Side-chain substitutions in a minibinder against PTS glucose transporter subunit IIA

The starting design was a helical minibinder of 70 residues, modelled against PTS glucose transporter subunit IIA from Actinomycetes. Every structure and every verdict on binding here came from computation, not measurement.

Target sequence: MTPPATQVLAPCPGRLVPLSETPDPVFASEMVGPGVAIDPDPGEVTVVSPIAGKVVKVHPHAFVVLGGDGVGVLVHLGINTVRLDGRGFEVLTTQGSTVAAGDPMVRWDPSTITGDDISTIVPVVAMDRPKGSVPAPADGAVAVTGDVLFTVEA

Starting binder sequence: MVEIEKFLKKFSKKEQEIMFEKLLDLNELIFGETPEEAFGEPTAETPHLRKMQKFIKEFIKALYKLIYLD

In silico complex, binder last:
Amino acid sequence: MTPPATQVLAPCPGRLVPLSETPDPVFASEMVGPGVAIDPDPGEVTVVSPIAGKVVKVHPHAFVVLGGDGVGVLVHLGINTVRLDGRGFEVLTTQGSTVAAGDPMVRWDPSTITGDDISTIVPVVAMDRPKGSVPAPADGAVAVTGDVLFTVEA
Amino acid sequence: MVEIEKFLKKFSKKEQEIMFEKLLDLNELIFGETPEEAFGEPTAETPHLRKMQKFIKEFIKALYKLIYLD
Repeated sequence: MTPPATQVLAPCPGRLVPLSETPDPVFASEMVGPGVAIDPDPGEVTVVSPIAGKVVKVHPHAFVVLGGDGVGVLVHLGINTVRLDGRGFEVLTTQGSTVAAGDPMVRWDPSTITGDDISTIVPVVAMDRPKGSVPAPADGAVAVTGDVLFTVEA
Repeated sequence: MVEIEKFLKKFSKKEQEIMFEKLLDLNELIFGETPEEAFGEPTAETPHLRKMQKFIKEFIKALYKLIYLD
């Protein structure tokens, strides 16, 4: 018997990047929590929930889902993308909804996102978990939507 | 508190200012708080979110101190 663990699924396809390599000192230092980043594949994609739970917040460029076991997962679409003021993003869910892992959350096309200081890398962060508790991905690792990115204990 | 300041002192003042702005933005995004409300008590609905809210607020307060009071 092992303690229950929450599988955090890839919300979009791409190359896995250590969170420490994101171009944002808040994410890179794990102030918000540990996790993995995704350098997304080009082209329009529907970003999905990485866990089952309640949609605590959804914005064009970011969302937070809270699992029934208390794990909160933040998915942040790009770095400094708040500066786009919603341009290039289509929100597909509503705050307060209950979602399954894999349910649609936001649609965007990373290849169309440009600007000074803007990156399309996608941090996927387990909030309220210890710094360093998620191993860095292997060099060259990739994911498709729905692959297990990492696990966190409830 | 002392551990947070020791960690933050490893960064330049310019980097601290960037972190401060980004944390205020993230706090507003996640918890719906204005920059002024960020200095107040945690209000998040669940214990797990409130713990993270408290943690983020501690960084915001420490950065404010380092940037403006030191």

The binder's second helix supplied much of the interface. Its Ile18, Met19, Leu23 and Leu26 covered a nonpolar patch formed by target Pro25, Val26, Phe27 and Met31. Binder Lys22 made a salt bridge with target Asp24, and binder Leu29 lay against target His59, His61 and Ala62. From the fourth helix, binder Leu49 rested on target Val56 and Leu66, while binder Lys51 paired with target Asp128. Each trial altered the running best and was compared with it.

The first trial put threonine in place of binder Leu29, and I'd call it neutral for predicted binding. Both residues touched target His59 and made a backbone hydrogen bond to it. Threonine gave up the packing against target His61 and Ala62 but hydrogen-bonded to His61, apparently an even exchange. The starting design remained the running best.

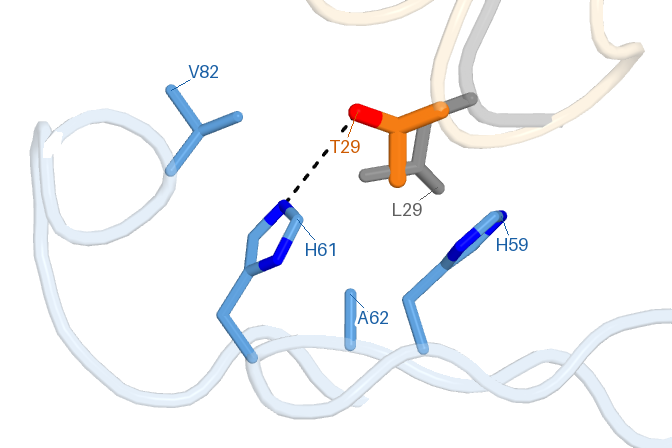
Threonine (orange) in place of binder Leu29 (gray), with target His59, His61, Ala62 and Val82 in blue. In every panel, a dashed line is a polar contact in that particular model; some don't hold up in repeat predictions, and the text doesn't count them.

With tyrosine in place of binder Asp25 in the second trial, predicted affinity increased. The aspartate had made no lasting contact, whereas tyrosine hydrogen-bonded to target His61 and His76 and leaned on target Val82. The ring probably supplied both a nonpolar face for the valine and the reach to bring a hydroxyl to the histidines. Tyr25 was carried forward.

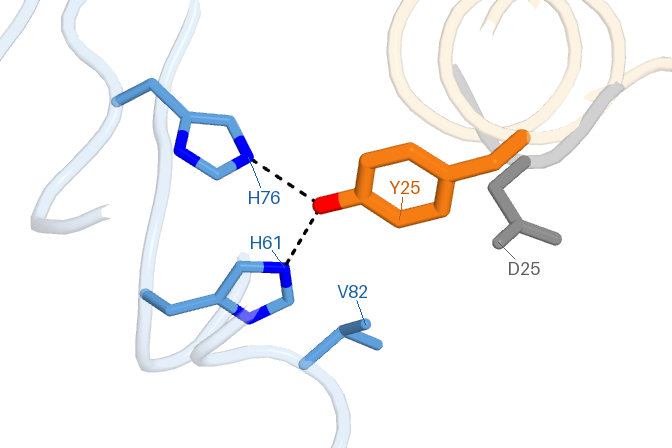
Tyrosine in place of binder Asp25, with target His61, His76 and Val82.

In the third trial, the binder bearing tryptophan in place of Tyr25 was predicted to stick far worse than the running best. It could not be placed reliably on the target, so its contacts were unknown. Tryptophan is bulkier and lacks the hydroxyl, which suggests that the histidine site needed more than just an aromatic ring. Tyrosine stayed.

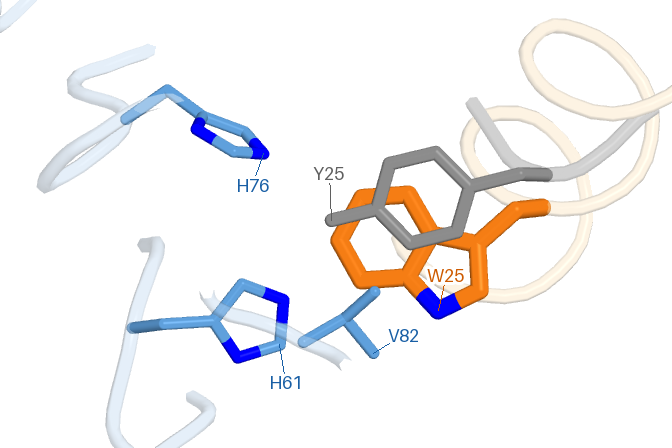
Tryptophan in place of binder Tyr25, with target His61, His76 and Val82.

The fourth trial put serine in place of binder Phe55, a predicted winner by a wide margin. Phenylalanine had only grazed target Met31, and serine only grazed target Asp128, so the contacts did not explain so large a gain. Possibly the ring had hindered the seating of the fourth helix. Ser55 joined the running best.

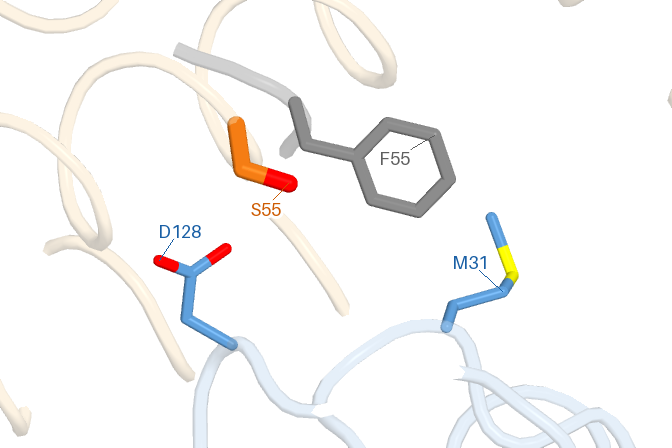
Serine in place of binder Phe55, with target Met31 and Asp128.

With leucine in place of binder Lys22 in the fifth trial, computed affinity fell sharply. Lysine had lain against target Asp24 and Pro25, forming a salt bridge to the former and a hydrogen bond to target Asn80. The variant had no dependable bound arrangement, plausibly because leucine could offer neither polar interaction. Lysine was retained.

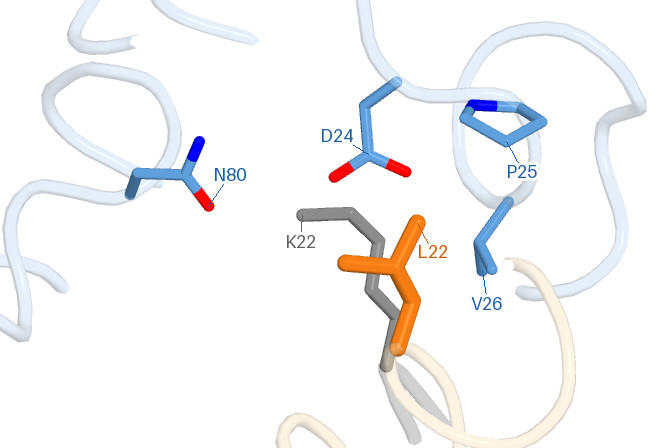
Leucine in place of binder Lys22, with target Asp24, Pro25, Val26 and Asn80.

In the sixth trial, a binder bearing glutamine in place of Ile30, tryptophan in place of Phe31 and phenylalanine in place of Leu49 was expected to stick far worse. Ile30 had covered target Val64 and Met127, Leu49 had covered target Val56 and Leu66, and Phe31 had brushed target Lys57. The variant's position on the target was uncertain, and it was dropped. Added polarity or bulk may have disturbed the fit on these strands, but no single substitution could be blamed.

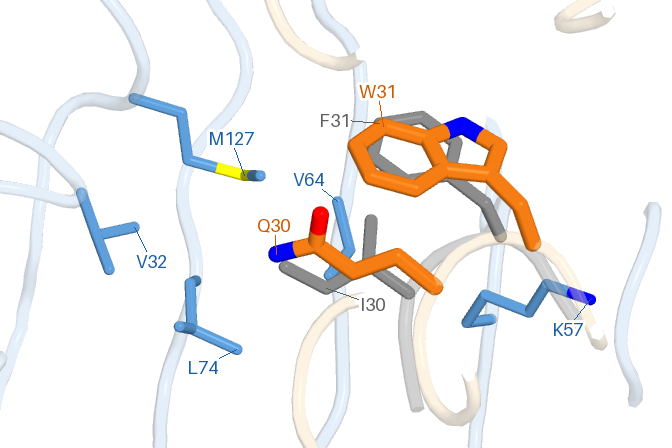
Glutamine and tryptophan in place of binder Ile30 and Phe31, with target Val32, Lys57, Val64, Leu74 and Met127.

The seventh trial combined aspartate in place of binder Leu23 with tyrosines in place of binder Ile30 and Leu63, and I'd call the set a heavy loser for predicted binding. Leu23 had sat on target Val26 and Met31, Ile30 on target Val64 and Met127, and Leu63 had scarcely reached target Met31. No trustworthy complex emerged. A charge on the nonpolar patch or crowding by the rings could have been responsible, though their effects were not separated. None was kept.

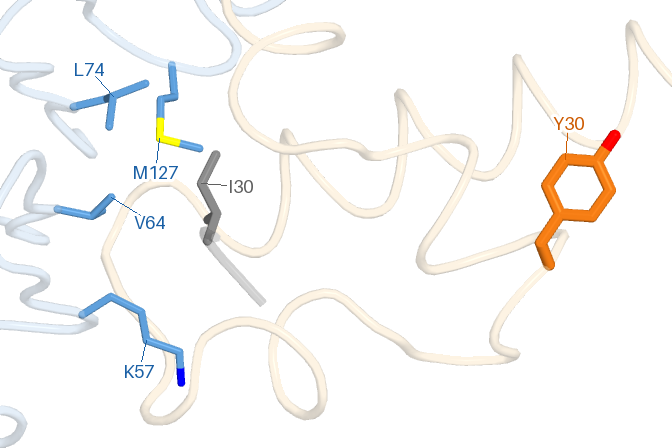
Tyrosine in place of binder Ile30, overlaid on the earlier design's pose, with target Lys57, Val64, Leu74 and Met127.

Following the eighth trial's substitution, tyrosine in place of binder Lys22, modelled affinity decreased. Tyrosine lay against target Asp24, Val26 and Phe27, but the salt bridge to Asp24 and the hydrogen bond to target Asn80 were gone. Packing seemed a poor replacement for a positive charge here, and lysine stayed.

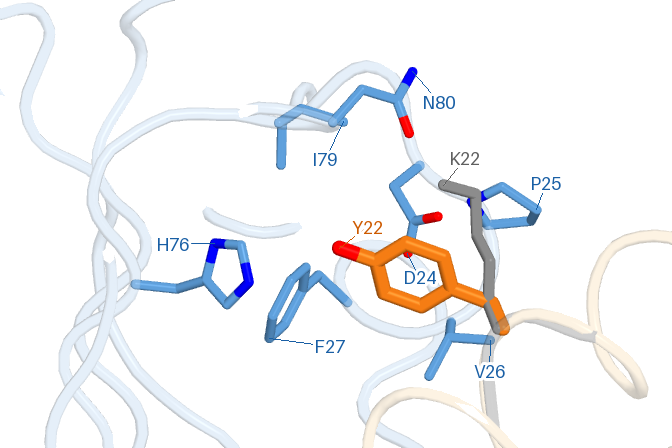
Tyrosine in place of binder Lys22, with target residues including Asp24, Val26, Phe27 and Asn80.

In the ninth trial, the binder bearing arginine in place of Lys22 was predicted to stick about as well as the running best. Arginine lost the packing against target Asp24 and Pro25 yet preserved both the salt bridge and the hydrogen bond to target Asn80. Taken with leucine and tyrosine, this implied that those polar interactions mattered most. The running best kept lysine.

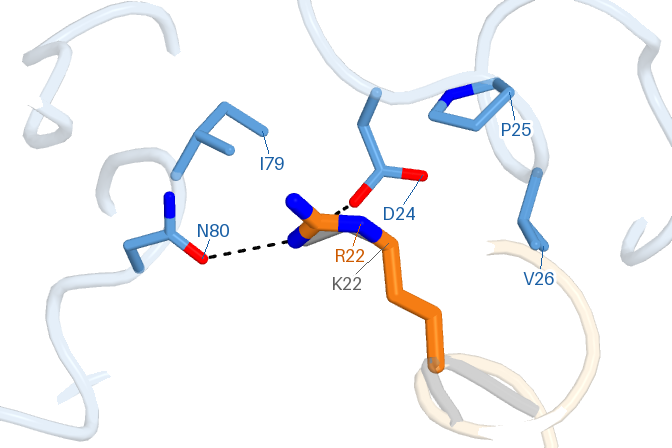
Arginine in place of binder Lys22, with target Asp24, Pro25, Val26, Ile79 and Asn80.

The tenth trial put threonine in place of binder Glu15, and I'd call it a winner for predicted binding. Glutamate had found no stable partner on the target, while threonine settled against target Pro25. A short, uncharged side chain with a methyl group likely suited the proline ring better than a flexible acid did. Thr15 was carried forward.

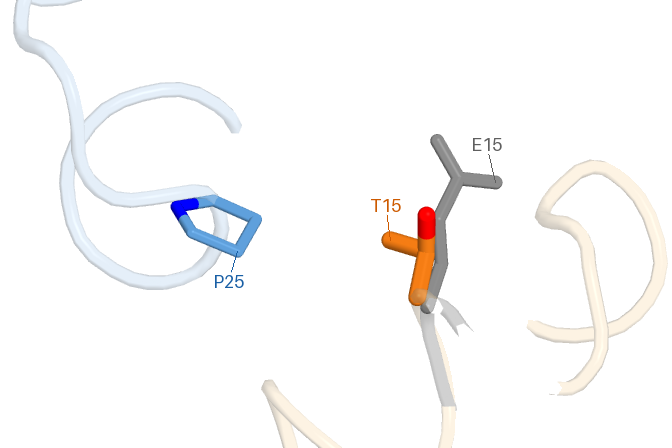
Threonine in place of binder Glu15, with target Pro25.

With tyrosine in place of binder Gly32 in the eleventh trial, predicted affinity decreased. Both residues made only glancing contact with target Lys57, and elsewhere target Leu66 changed partners from binder Leu49 to binder His48. These contacts offered no clear cause, although the loop containing position 32 may have relied on glycine's backbone freedom. Glycine remained.

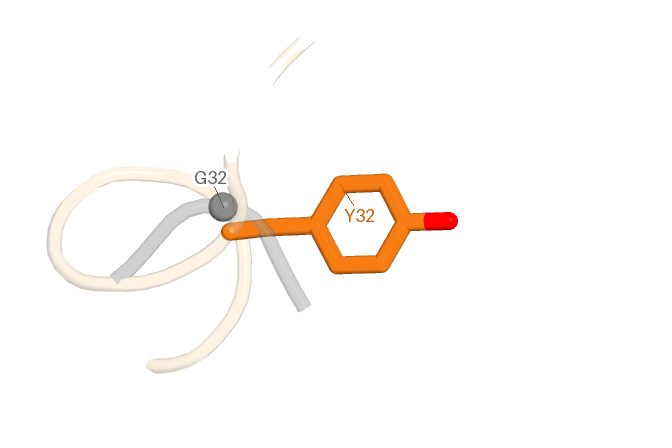
Tyrosine in place of binder Gly32, with no target residue near enough to be drawn.

In the twelfth trial, a binder bearing serine in place of Val2, asparagine in place of Thr46 and lysine in place of Phe59 was expected to stick better than the running best. In the loops, position 2 still had no steady contact and position 46 still skimmed target Leu66. In the fourth helix, Lys59 packed against target Met31 as phenylalanine had, and added a hydrogen bond to its backbone. Binder Phe7 also picked up target Ser29 and Lys131, while binder Leu8 replaced binder Met19 against target Met31. The lysine offered the most visible explanation, but it was never tested alone. All three substitutions were kept.

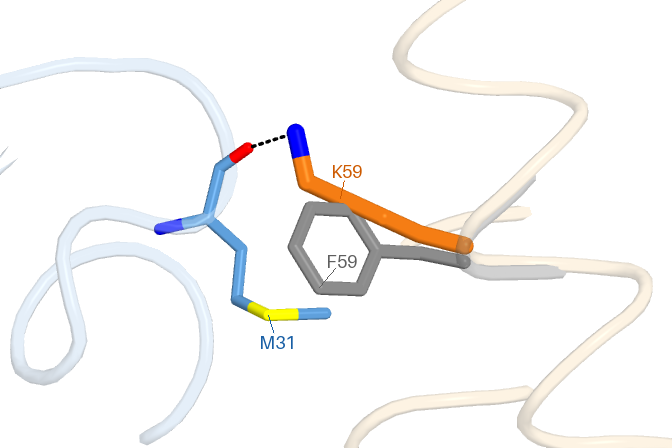
Lysine in place of binder Phe59, with target Met31.

The thirteenth trial put leucine in place of binder Met52, a loser for predicted binding. Leucine still touched target Met127 and Asp128, but contacts shifted elsewhere: binder Met19 regained target Met31, while binder Phe7, Lys22 and Ile30 lost target Lys131, Val26 and Val64, respectively. The branched side chain may have seated the binder less well than the pliable methionine, which stayed.

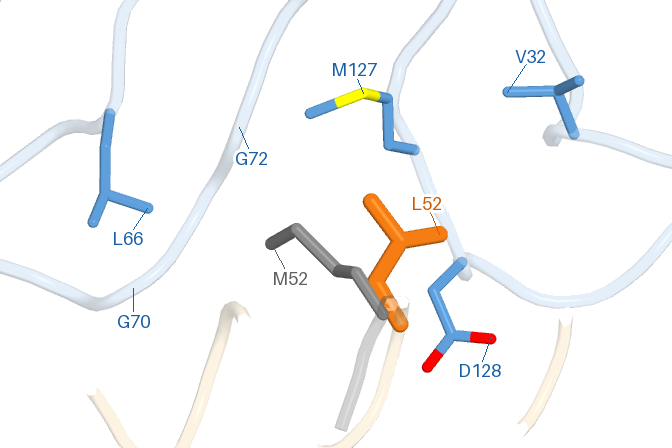
Leucine in place of binder Met52, with target residues including Leu66, Met127 and Asp128.

With tyrosine in place of binder Phe31 in the fourteenth trial, computed affinity was roughly maintained. Either ring, at the end of the second helix, only brushed target Lys57 and Met127, so the added hydroxyl presumably had little to gain or disturb. The substitution was not kept.

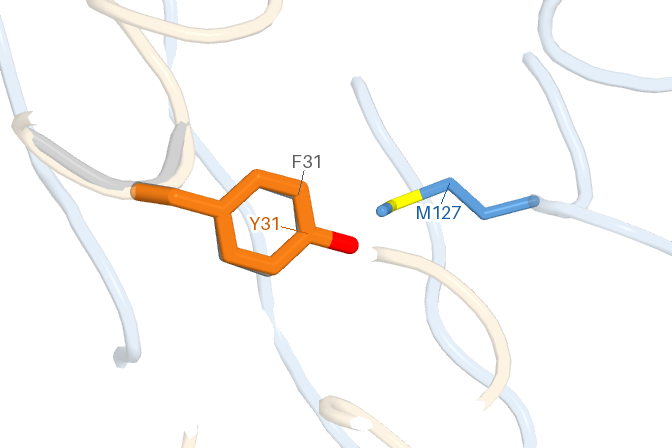
Tyrosine in place of binder Phe31, with target Met127.

In the fifteenth trial, the binder bearing methionine in place of His48 was predicted to stick about as well as the running best. Both side chains rested on target Gly70, in a loop, suggesting that this contact did not depend on histidine's particular chemistry. Histidine was retained.

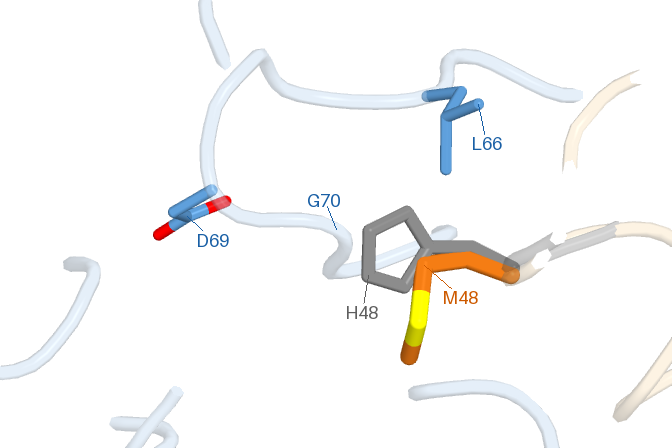
Methionine in place of binder His48, with target Leu66, Asp69 and Gly70.

The sixteenth trial put glutamine in place of binder Phe11, and I'd call it neutral for predicted binding. This loop position lost a faint contact with target Ser29. Binder Phe7 moved from target Lys131 to target Met31, which lost touch with binder Leu8 and Leu23. The rearrangement apparently cost little, and the running best was unchanged.

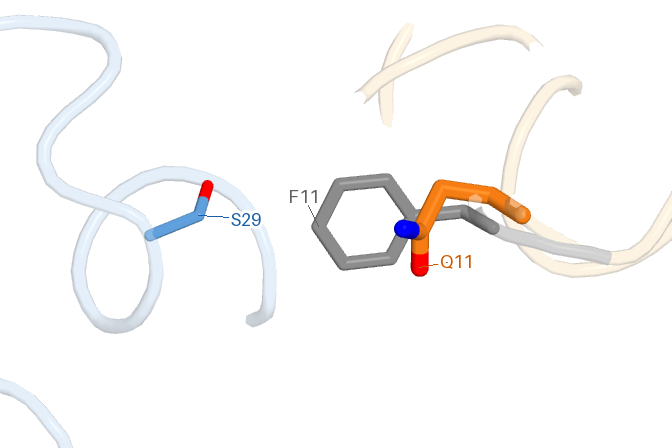
Glutamine in place of binder Phe11, with target Ser29.

The best design overall came from the twelfth trial and was predicted to bind far better than the start. It carried Ser2, Thr15, Tyr25, Asn46, Ser55 and Lys59. Its interface was modelled with confidence and included a hydrogen bond from binder Ser55 to target Asp128.

Final binder sequence: MSEIEKFLKKFSKKTQEIMFEKLLYLNELIFGETPEEAFGEPTAENPHLRKMQKSIKEKIKALYKLIYLD

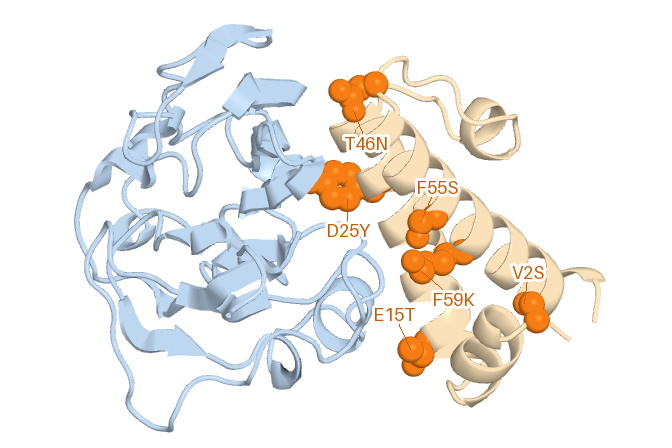
The final complex, with the target in pale blue, the binder in pale orange and the side chains that differ from the start as orange spheres.

For this target, the predictions favored specific polar contacts set among nonpolar ones. On the binder's second helix, they favored lysine or arginine at 22 for target Asp24 and Asn80, tyrosine at 25 for target His61 and His76, and threonine at 15 against target Pro25. On the fourth helix, they favored methionine at 52 and a small serine at 55 beside target Asp128, while lysine at 59 was supported only as part of a group. Aliphatic residues at binder positions 23, 30 and 49 covered the target's nonpolar surfaces and seemed worth preserving, though they too were changed only in combination. The choices to avoid in the binder, by these predictions, were an uncharged residue at 22, tryptophan at 25, tyrosine for the loop glycine at 32, leucine at 52 and a bulky phenylalanine at 55.